Target, a HEPN domain-containing protein from Nitrospirota: MTDGISQKDVHHALEILGLTLPVTSEDLERAKRVQLYTWNPARYANLTNHPTQYMQAYKKAEEMTRTIEAAYALLRAVLVPDTEG

Starting minibinder: MKARINFKRYVIDIAYDEKDRLFYIGVYDKENIVEPAGVITFDVKNAGPESVVEEVRERADKLKGVPYVEVASIMKIIESAVRELLSQ

Co-folded model of the target and the binder:
């Protein structure tokens, strides 16, 4: 068990990535790609001529990207523990 | 590959990344694009058009911001666009 990571944290990270146990390494990598594609900030470039909505959507997408990467890193540490180099 | 469809107050944005085999559908309310009315994304395992259409149908519940009475119409538009994109 990785220090400082609770079962609540693992459950939250799984929800972010849309995963349920059991999870393979391949499932984890695929989920990351799917979620990053979903929240690609560039997607909003031509959706609106409203500058405020564009900026808000872009910032939300960047926040989601950081959240996805954090969830991935947490699950990678727990599900694929560092055992050798 | 991309499609963008206007339907009533919605913009339906469809994208397919052929290299990574990722399919995306975003349903946006023109008056509030920050909160999508629905987003469907998945990894395409079988690129046959009808297989992809079925994957999309299975995820219709992701259109939570679309009023129930409009979901069927929006889904028909999405399915038609998906078939068009994948019939190359």
């Amino acid at each position: 068990m990785t220090d400082g990571i609770s079962q609540k944290d693992v459950h939250h990270a799984l929800e972010i990535l849309g995963l349920t146990l059991p999870v393979t390494s391949e499932d984890l990598e695929r989920a990351k790609r799917v979620q990053l594609y979903t929240w690609n900030p560039a997607r909003y470039a031509n959706l609106t001529n409203h500058p405020t909505q564009y900026m808000q959507a872009y910032k939300k997408a960047e926040e989601m990207t950081r959240t996805i990467e954090a969830a991935y890193a947490l699950l990678r540490a727990v599900l694929v523990p560092d055992t050798e180099g | 590959m991309k499609a963008r469809i206007n339907f009533k107050r919605y913009v339906i944005d469809i994208a397919y990344d052929e290299k990574d085999r990722l399919f995306y559908i975003g349903v946006y309310d023109k008056e509030n694009i920050v909160e999508p009315a629905g987003v469907i994304t998945f990894d395409v395992k079988n690129a046959g058009p009808e297989s992809v259409v079925e994957e999309v149908r299975e995820r219709a519940d992701k259109l939570k911001g679309v009023p129930y009475v409009e979901v069927a119409s929006i889904m028909k538009i999405i399915e038609s666009a998906v078939r068009e994109l994948l019939s190359q």

All structures and binding outcomes here come from computational prediction, not from measurement.

## Candidate 1

Glu31→Gln, Asn32→Leu and Phe42→Glu together weakened predicted binding. In the binder's loop, position 31 kept its backbone hydrogen bond to target Gln53, and Leu32 added another. On strand 4, Glu42 lost the faint contact that phenylalanine had made with target Val34. Replacing an aromatic ring with a charge may have been costly, but that mutation was not tested alone.

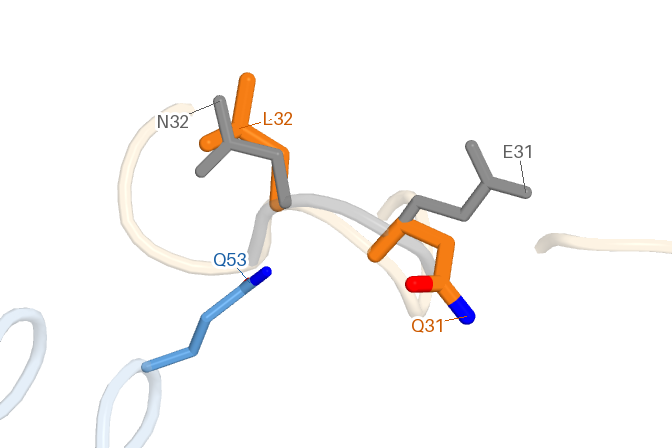
Glu31→Gln and Asn32→Leu beside target Gln53, with old side chains in gray, new ones in orange and target residues in blue. Here and below, any dashes link polar atoms that lie close in one sampled model; a bond that most other predictions lack is treated as absent in the text.

## Candidate 2

Ile33→Pro with Thr41→Val was expected to hurt, and the binder could not be placed reliably. Ile33 had rested against target Leu47, Thr48, Gln53 and Ala57, with a backbone hydrogen bond to Gln53, while Thr41 had hydrogen-bonded to target Thr38. Proline lacks a backbone NH and valine lacks a hydroxyl, so either could have disrupted an anchor.

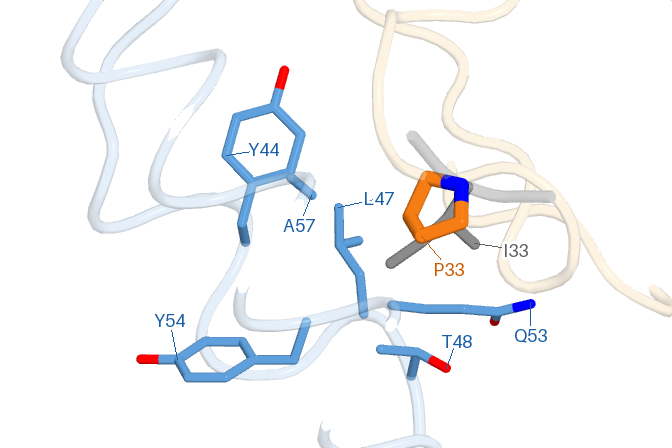
Ile33→Pro among target Leu47, Thr48, Gln53 and Ala57.

## Candidate 3

Leu22→Val and Tyr24→Trp, both on strand 3, left predicted binding about the same. The shorter Val22 touched target Arg30 instead of Arg33, Val34 and Tyr37. Trp24 preserved the packing against target Tyr37, Thr38 and Arg43 and added a hydrogen bond to Thr38. Gains and losses may have cancelled, and the starting design remained the parent sequence.

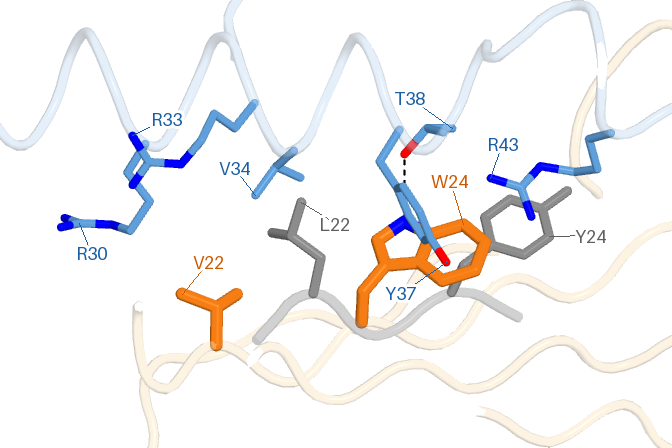
Tyr24→Trp and Leu22→Val near target Arg30, Arg33, Val34, Tyr37, Thr38 and Arg43.

## Candidate 4

Predicted binding was stronger with Tyr24→Phe and Asp43→Glu. Phe24 covered the same target residues as tyrosine, suggesting that the hydroxyl was dispensable. The longer Glu43, on strand 4, stayed against target Arg30 but moved its salt bridge from that residue to Arg33. Binder Pro36 and Thr41 also gained packing against target Trp39 and Tyr37, respectively. Neither mutation could be credited alone, and both entered the parent sequence.

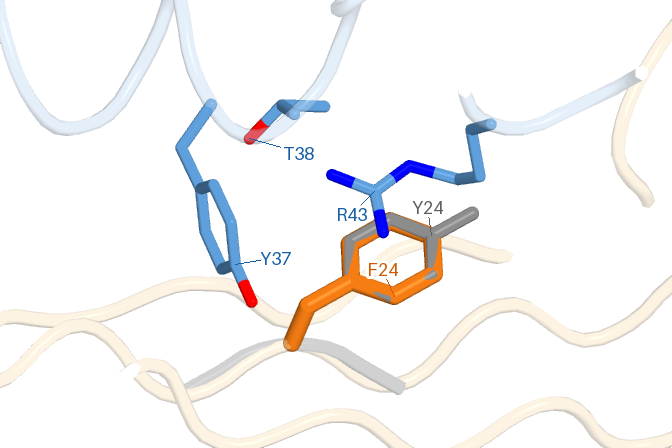
Tyr24→Phe against target Tyr37, Thr38 and Arg43.

## Candidate 5

Phe24→Leu gave weaker predicted binding. Leucine still reached target Tyr37, Thr38 and Arg43, although binder Pro36 lost contact with target Trp39. A broad aromatic ring probably fitted this patch better than a smaller, branched side chain.

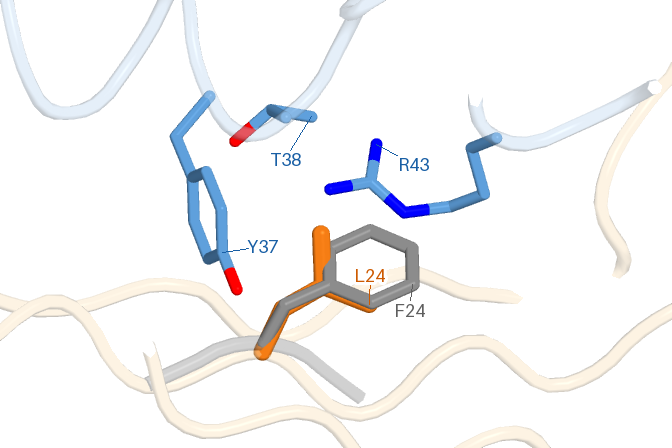
Phe24→Leu beside target Tyr37, Thr38 and Arg43.

## Candidate 6

The combination of Ala15→Asp, Ile33→Thr and Thr41→Leu was expected to hurt greatly, and yielded no dependable model of the complex. Ala15 had only grazed target Tyr37 and Arg43. Threonine offered less nonpolar surface than Ile33 to the site around target Leu47 and Ala57, and Leu41 had no hydroxyl for target Thr38. As in candidate 2, positions 33 and 41 changed together, so their effects could not be separated.

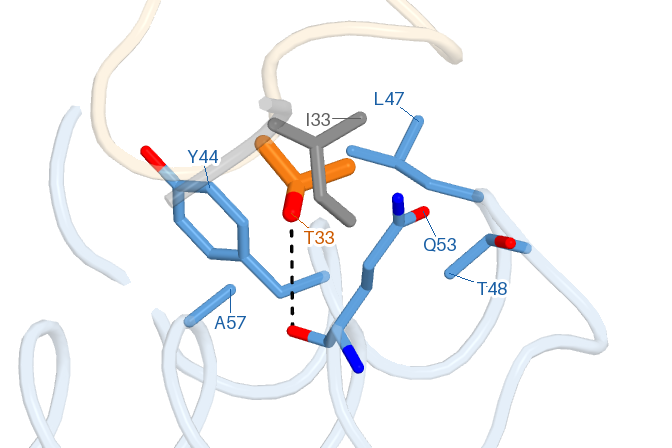
Ile33→Thr among target Leu47, Thr48, Gln53 and Ala57.

## Candidate 7

Arg4→Thr made little difference to predicted binding and was not retained. This strand 1 position lost its hydrogen bond to the backbone of target Asn46 and its packing against Leu47. Binder Asp13, however, now touched Leu47 and formed a salt bridge with target Arg43, which may have compensated.

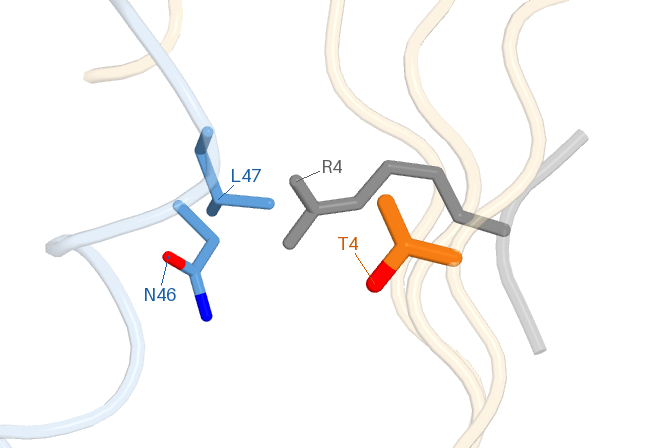
Arg4→Thr near target Asn46 and Leu47.

## Candidate 8

With Tyr16→Val and Glu43→Arg, predicted binding was far weaker and the binder's placement uncertain. Tyr16 had made only marginal contact with target Tyr37, whereas Glu43 had lain against target Arg30 and paired with Arg33. Repulsion between like charges was a plausible cause, although losing Tyr16 could also have disturbed the binder's fold.

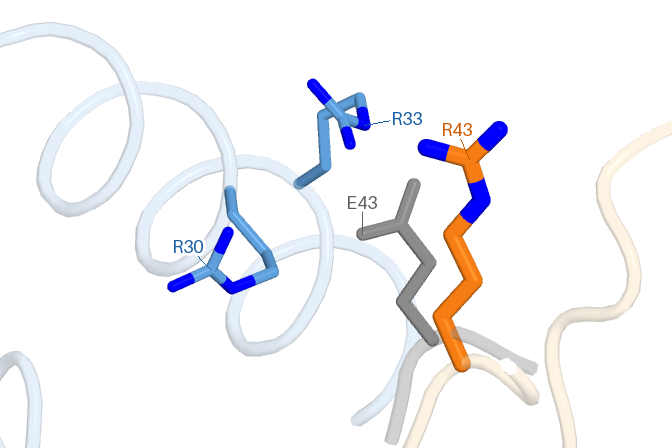
Glu43→Arg near target Arg30 and Arg33, with the variant laid onto the earlier design's pose.

## Candidate 9

Val34→Ile, in the binder's loop, had no appreciable effect on predicted binding. Isoleucine kept the contacts with target Gln56, Ala57 and Lys60 and also reached Gln53. The site appeared to accept the extra carbon without rewarding it, and valine stayed.

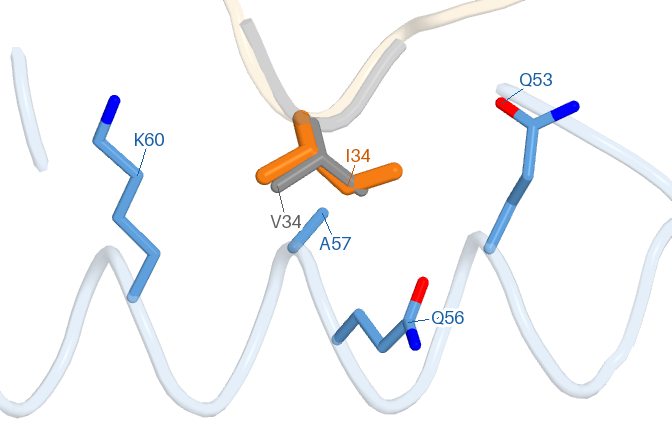
Val34→Ile against target Gln53, Gln56, Ala57 and Lys60.

## Candidate 10

Leu22→Phe, Tyr28→Val and Pro36→Gly were jointly expected to hurt. The binder shifted, and Phe22 added target Arg30 to its contacts while Val28 still touched target Tyr44 and Leu47. Gly36 exchanged packing against target Trp39 for a backbone hydrogen bond to Tyr44. Binder Arg4 lost its hold on target Asn46 and Leu47. A bulkier residue at 22, a smaller one at 28 or a looser loop could each have unsettled the fit.

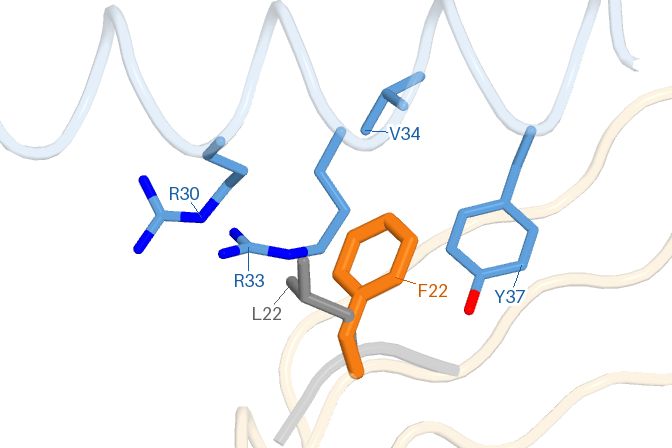
Leu22→Phe near target Arg30, Arg33, Val34 and Tyr37, with the old binder laid onto the new pose.

## Candidate 11

Predicted binding weakened with Phe23→Tyr. Both side chains merely brushed target Tyr37, so direct contacts did not explain the result. Elsewhere, binder Glu43 lost its salt bridge to target Arg33 and Thr41 lost its packing against Tyr37, suggesting an indirect effect of the added hydroxyl.

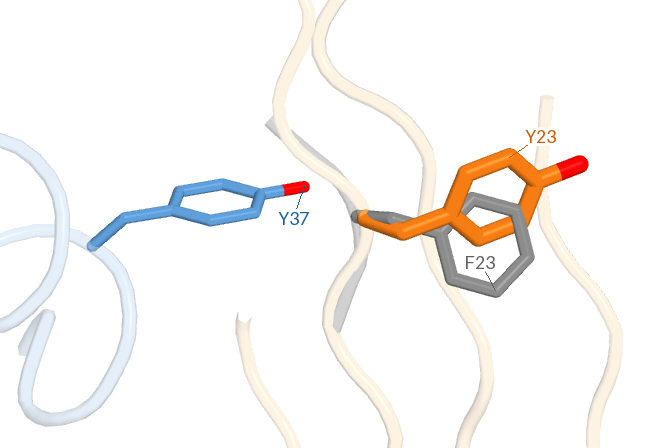
Phe23→Tyr near target Tyr37.

## Candidate 12

Val39→Gln was expected to help and was carried forward. Valine on strand 4 had touched target Thr38, and the longer glutamine reached Trp39 as well. Binder Val34 also gained a backbone hydrogen bond to target Lys60. Glutamine's reach probably let it cover more of the target helix.

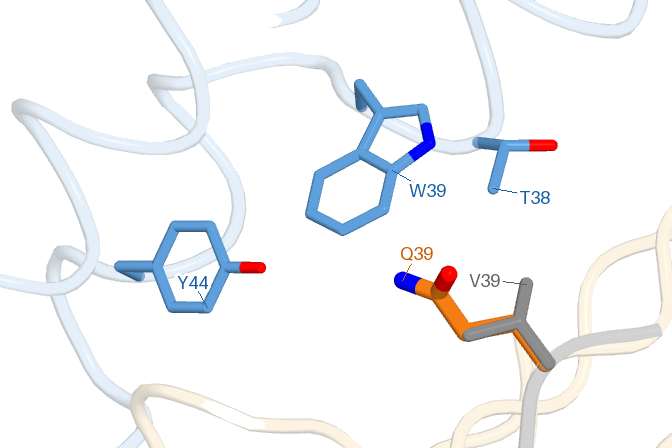
Val39→Gln near target Thr38, Trp39 and Tyr44.

## Candidate 13

Ala15→Glu together with Tyr28→Phe strengthened predicted binding. Where alanine had made scant contact, Glu15 on strand 2 packed against target Arg43 and formed a salt bridge with it, as binder Asp13 now did too. Phe28 touched both target Tyr44 and Leu47, whereas tyrosine in the parent sequence had touched only Leu47. Charge pairing and nonpolar packing may both have contributed, and both mutations were kept.

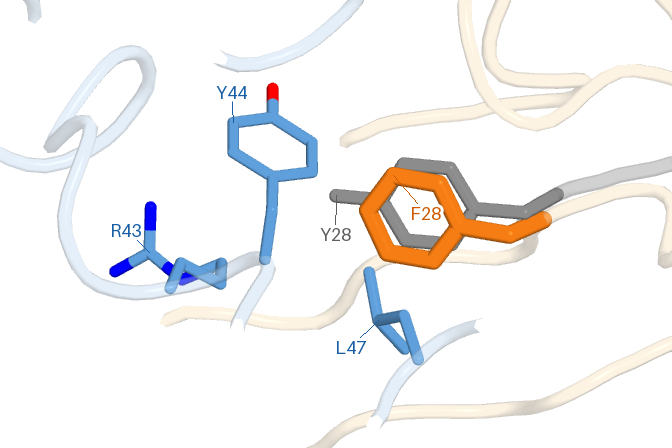
Tyr28→Phe near target Arg43, Tyr44 and Leu47.

## Candidate 14

Predicted binding was stronger with Arg4→Leu, Phe23→Met and Ile25→Val, and this candidate became the parent sequence. Leu4 gave up the hydrogen bond to target Asn46 and only skimmed Leu47, which binder Asp13 now packed against. Met23 remained marginal to the interface, and position 25 made no consistent contact before or after. The contacts did not account for the gain, which might have reflected packing within the binder.

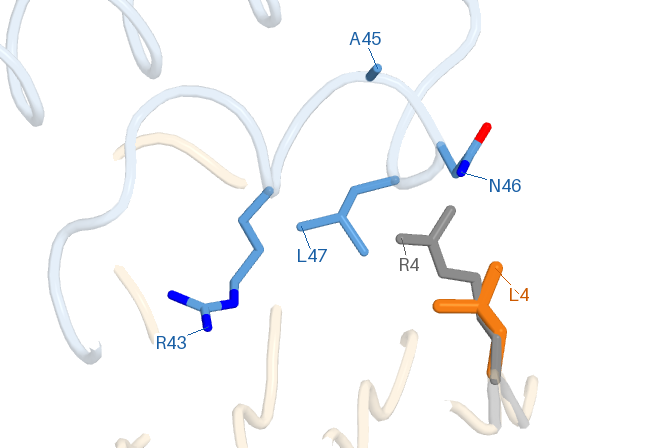
Arg4→Leu near target Arg43, Ala45, Asn46 and Leu47.

## Candidate 15

Val34→Asp with Gln39→Val made predicted binding much weaker. Binder Asp34 kept contact with target Ala57 but lost Gln56 and the backbone hydrogen bond to Lys60. Val39 no longer reached target Trp39. Nearby, the hydrogen bond from binder Ile33 to target Gln53 and the salt bridge from Glu35 to Lys60 disappeared. A charge probably suited position 34 poorly, though the reversal of the favorable Gln39 likely shared the cost.

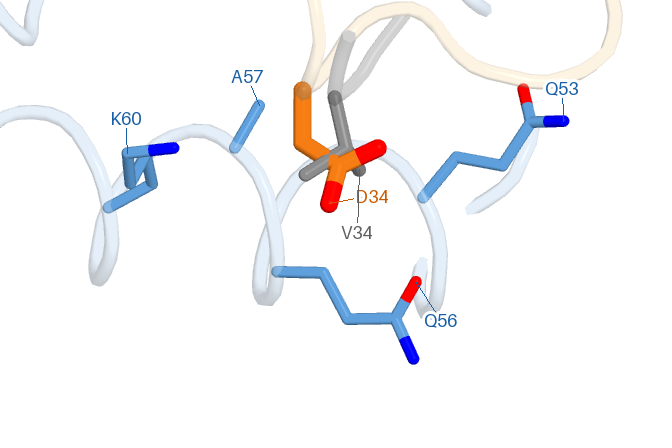
Val34→Asp near target Gln53, Gln56, Ala57 and Lys60.

## Candidate 16

Tyr16→Phe, Thr41→Pro and Phe42→Tyr, taken together, were expected to hurt. Positions 16 and 42 remained at the fringe of the interface. Pro41 packed against target Val34 and Thr38 but lost threonine's hydrogen bond to Thr38 and its contact with Tyr37. Proline also fits poorly in strands, making it a likely but unproven cause.

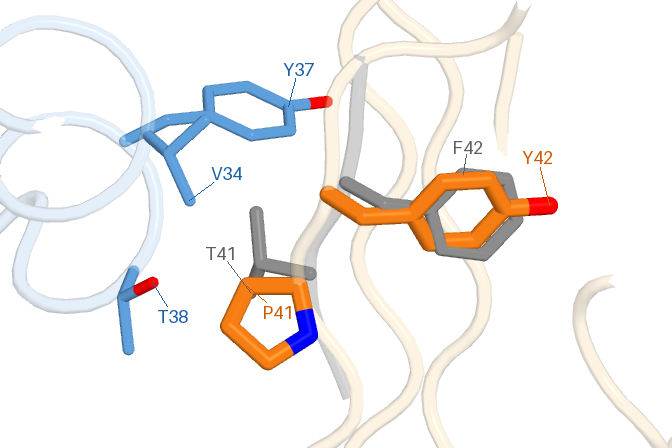
Thr41→Pro and Phe42→Tyr near target Val34, Tyr37 and Thr38.

## Candidate 17

Predicted binding was far weaker with Phe24→Asn and Gln39→Val. Asn24 hydrogen-bonded to target Thr38 and Arg43 but packed only against Tyr37, and Val39 again fell short of target Trp39. The binder's loop also lost its backbone hydrogen bonds to target Gln53 and Lys60. The new polar contacts apparently could not replace the ring's packing, consistent with candidate 5, although the mutation at position 39 probably contributed too.

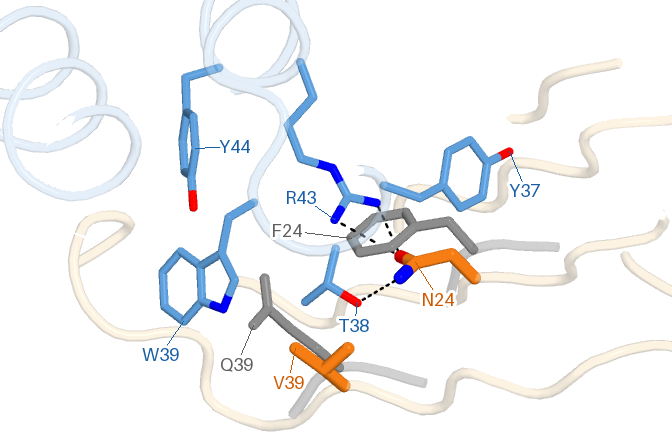
Phe24→Asn and Gln39→Val near target Tyr37, Thr38, Trp39, Arg43 and Tyr44.

## Resulting design

Candidate 14 was the best overall, with a confidently modelled interface and far stronger predicted binding than the starting design. It carried Arg4→Leu, Ala15→Glu, Phe23→Met, Tyr24→Phe, Ile25→Val, Tyr28→Phe, Val39→Gln and Asp43→Glu.

Final sequence: MKALINFKRYVIDIEYDEKDRLMFVGVFDKENIVEPAGQITFEVKNAGPESVVEEVRERADKLKGVPYVEVASIMKIIESAVRELLSQ

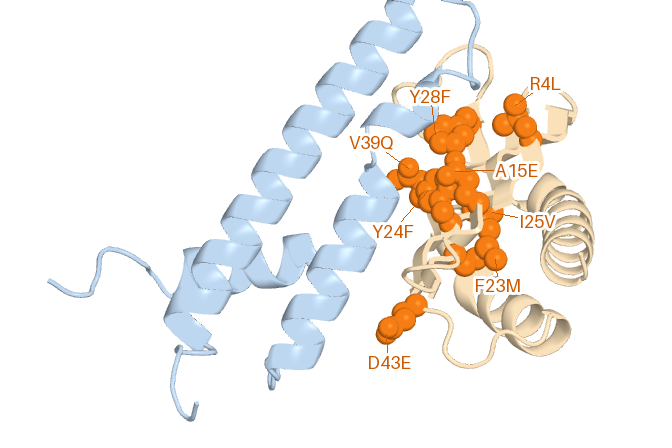
The final complex, with the target in pale blue, the binder in pale orange and side chains that differ from the start as orange spheres.

The predictions favored an aromatic ring at binder position 24, against target Tyr37, Thr38 and Arg43, and glutamine at 39, reaching target Trp39. The best design also placed Phe28 against target Tyr44 and Leu47 and kept Thr41 hydrogen-bonded to target Thr38. Acidic side chains met the target's positive charges: Asp13 and Glu15 at Arg43, Glu35 at Lys60, and Glu43 at Arg33. In the loop, the models favored Ile33 and either valine or isoleucine at 34, packed around target Ala57, with backbone hydrogen bonds to Gln53 and Lys60.

The predictions argued against leucine at binder position 24 and tyrosine at 23, each tested alone. With less certainty, because other mutations accompanied them, they also disfavored asparagine at 24, aspartate at 34, arginine at 43, and replacing Ile33 or Thr41.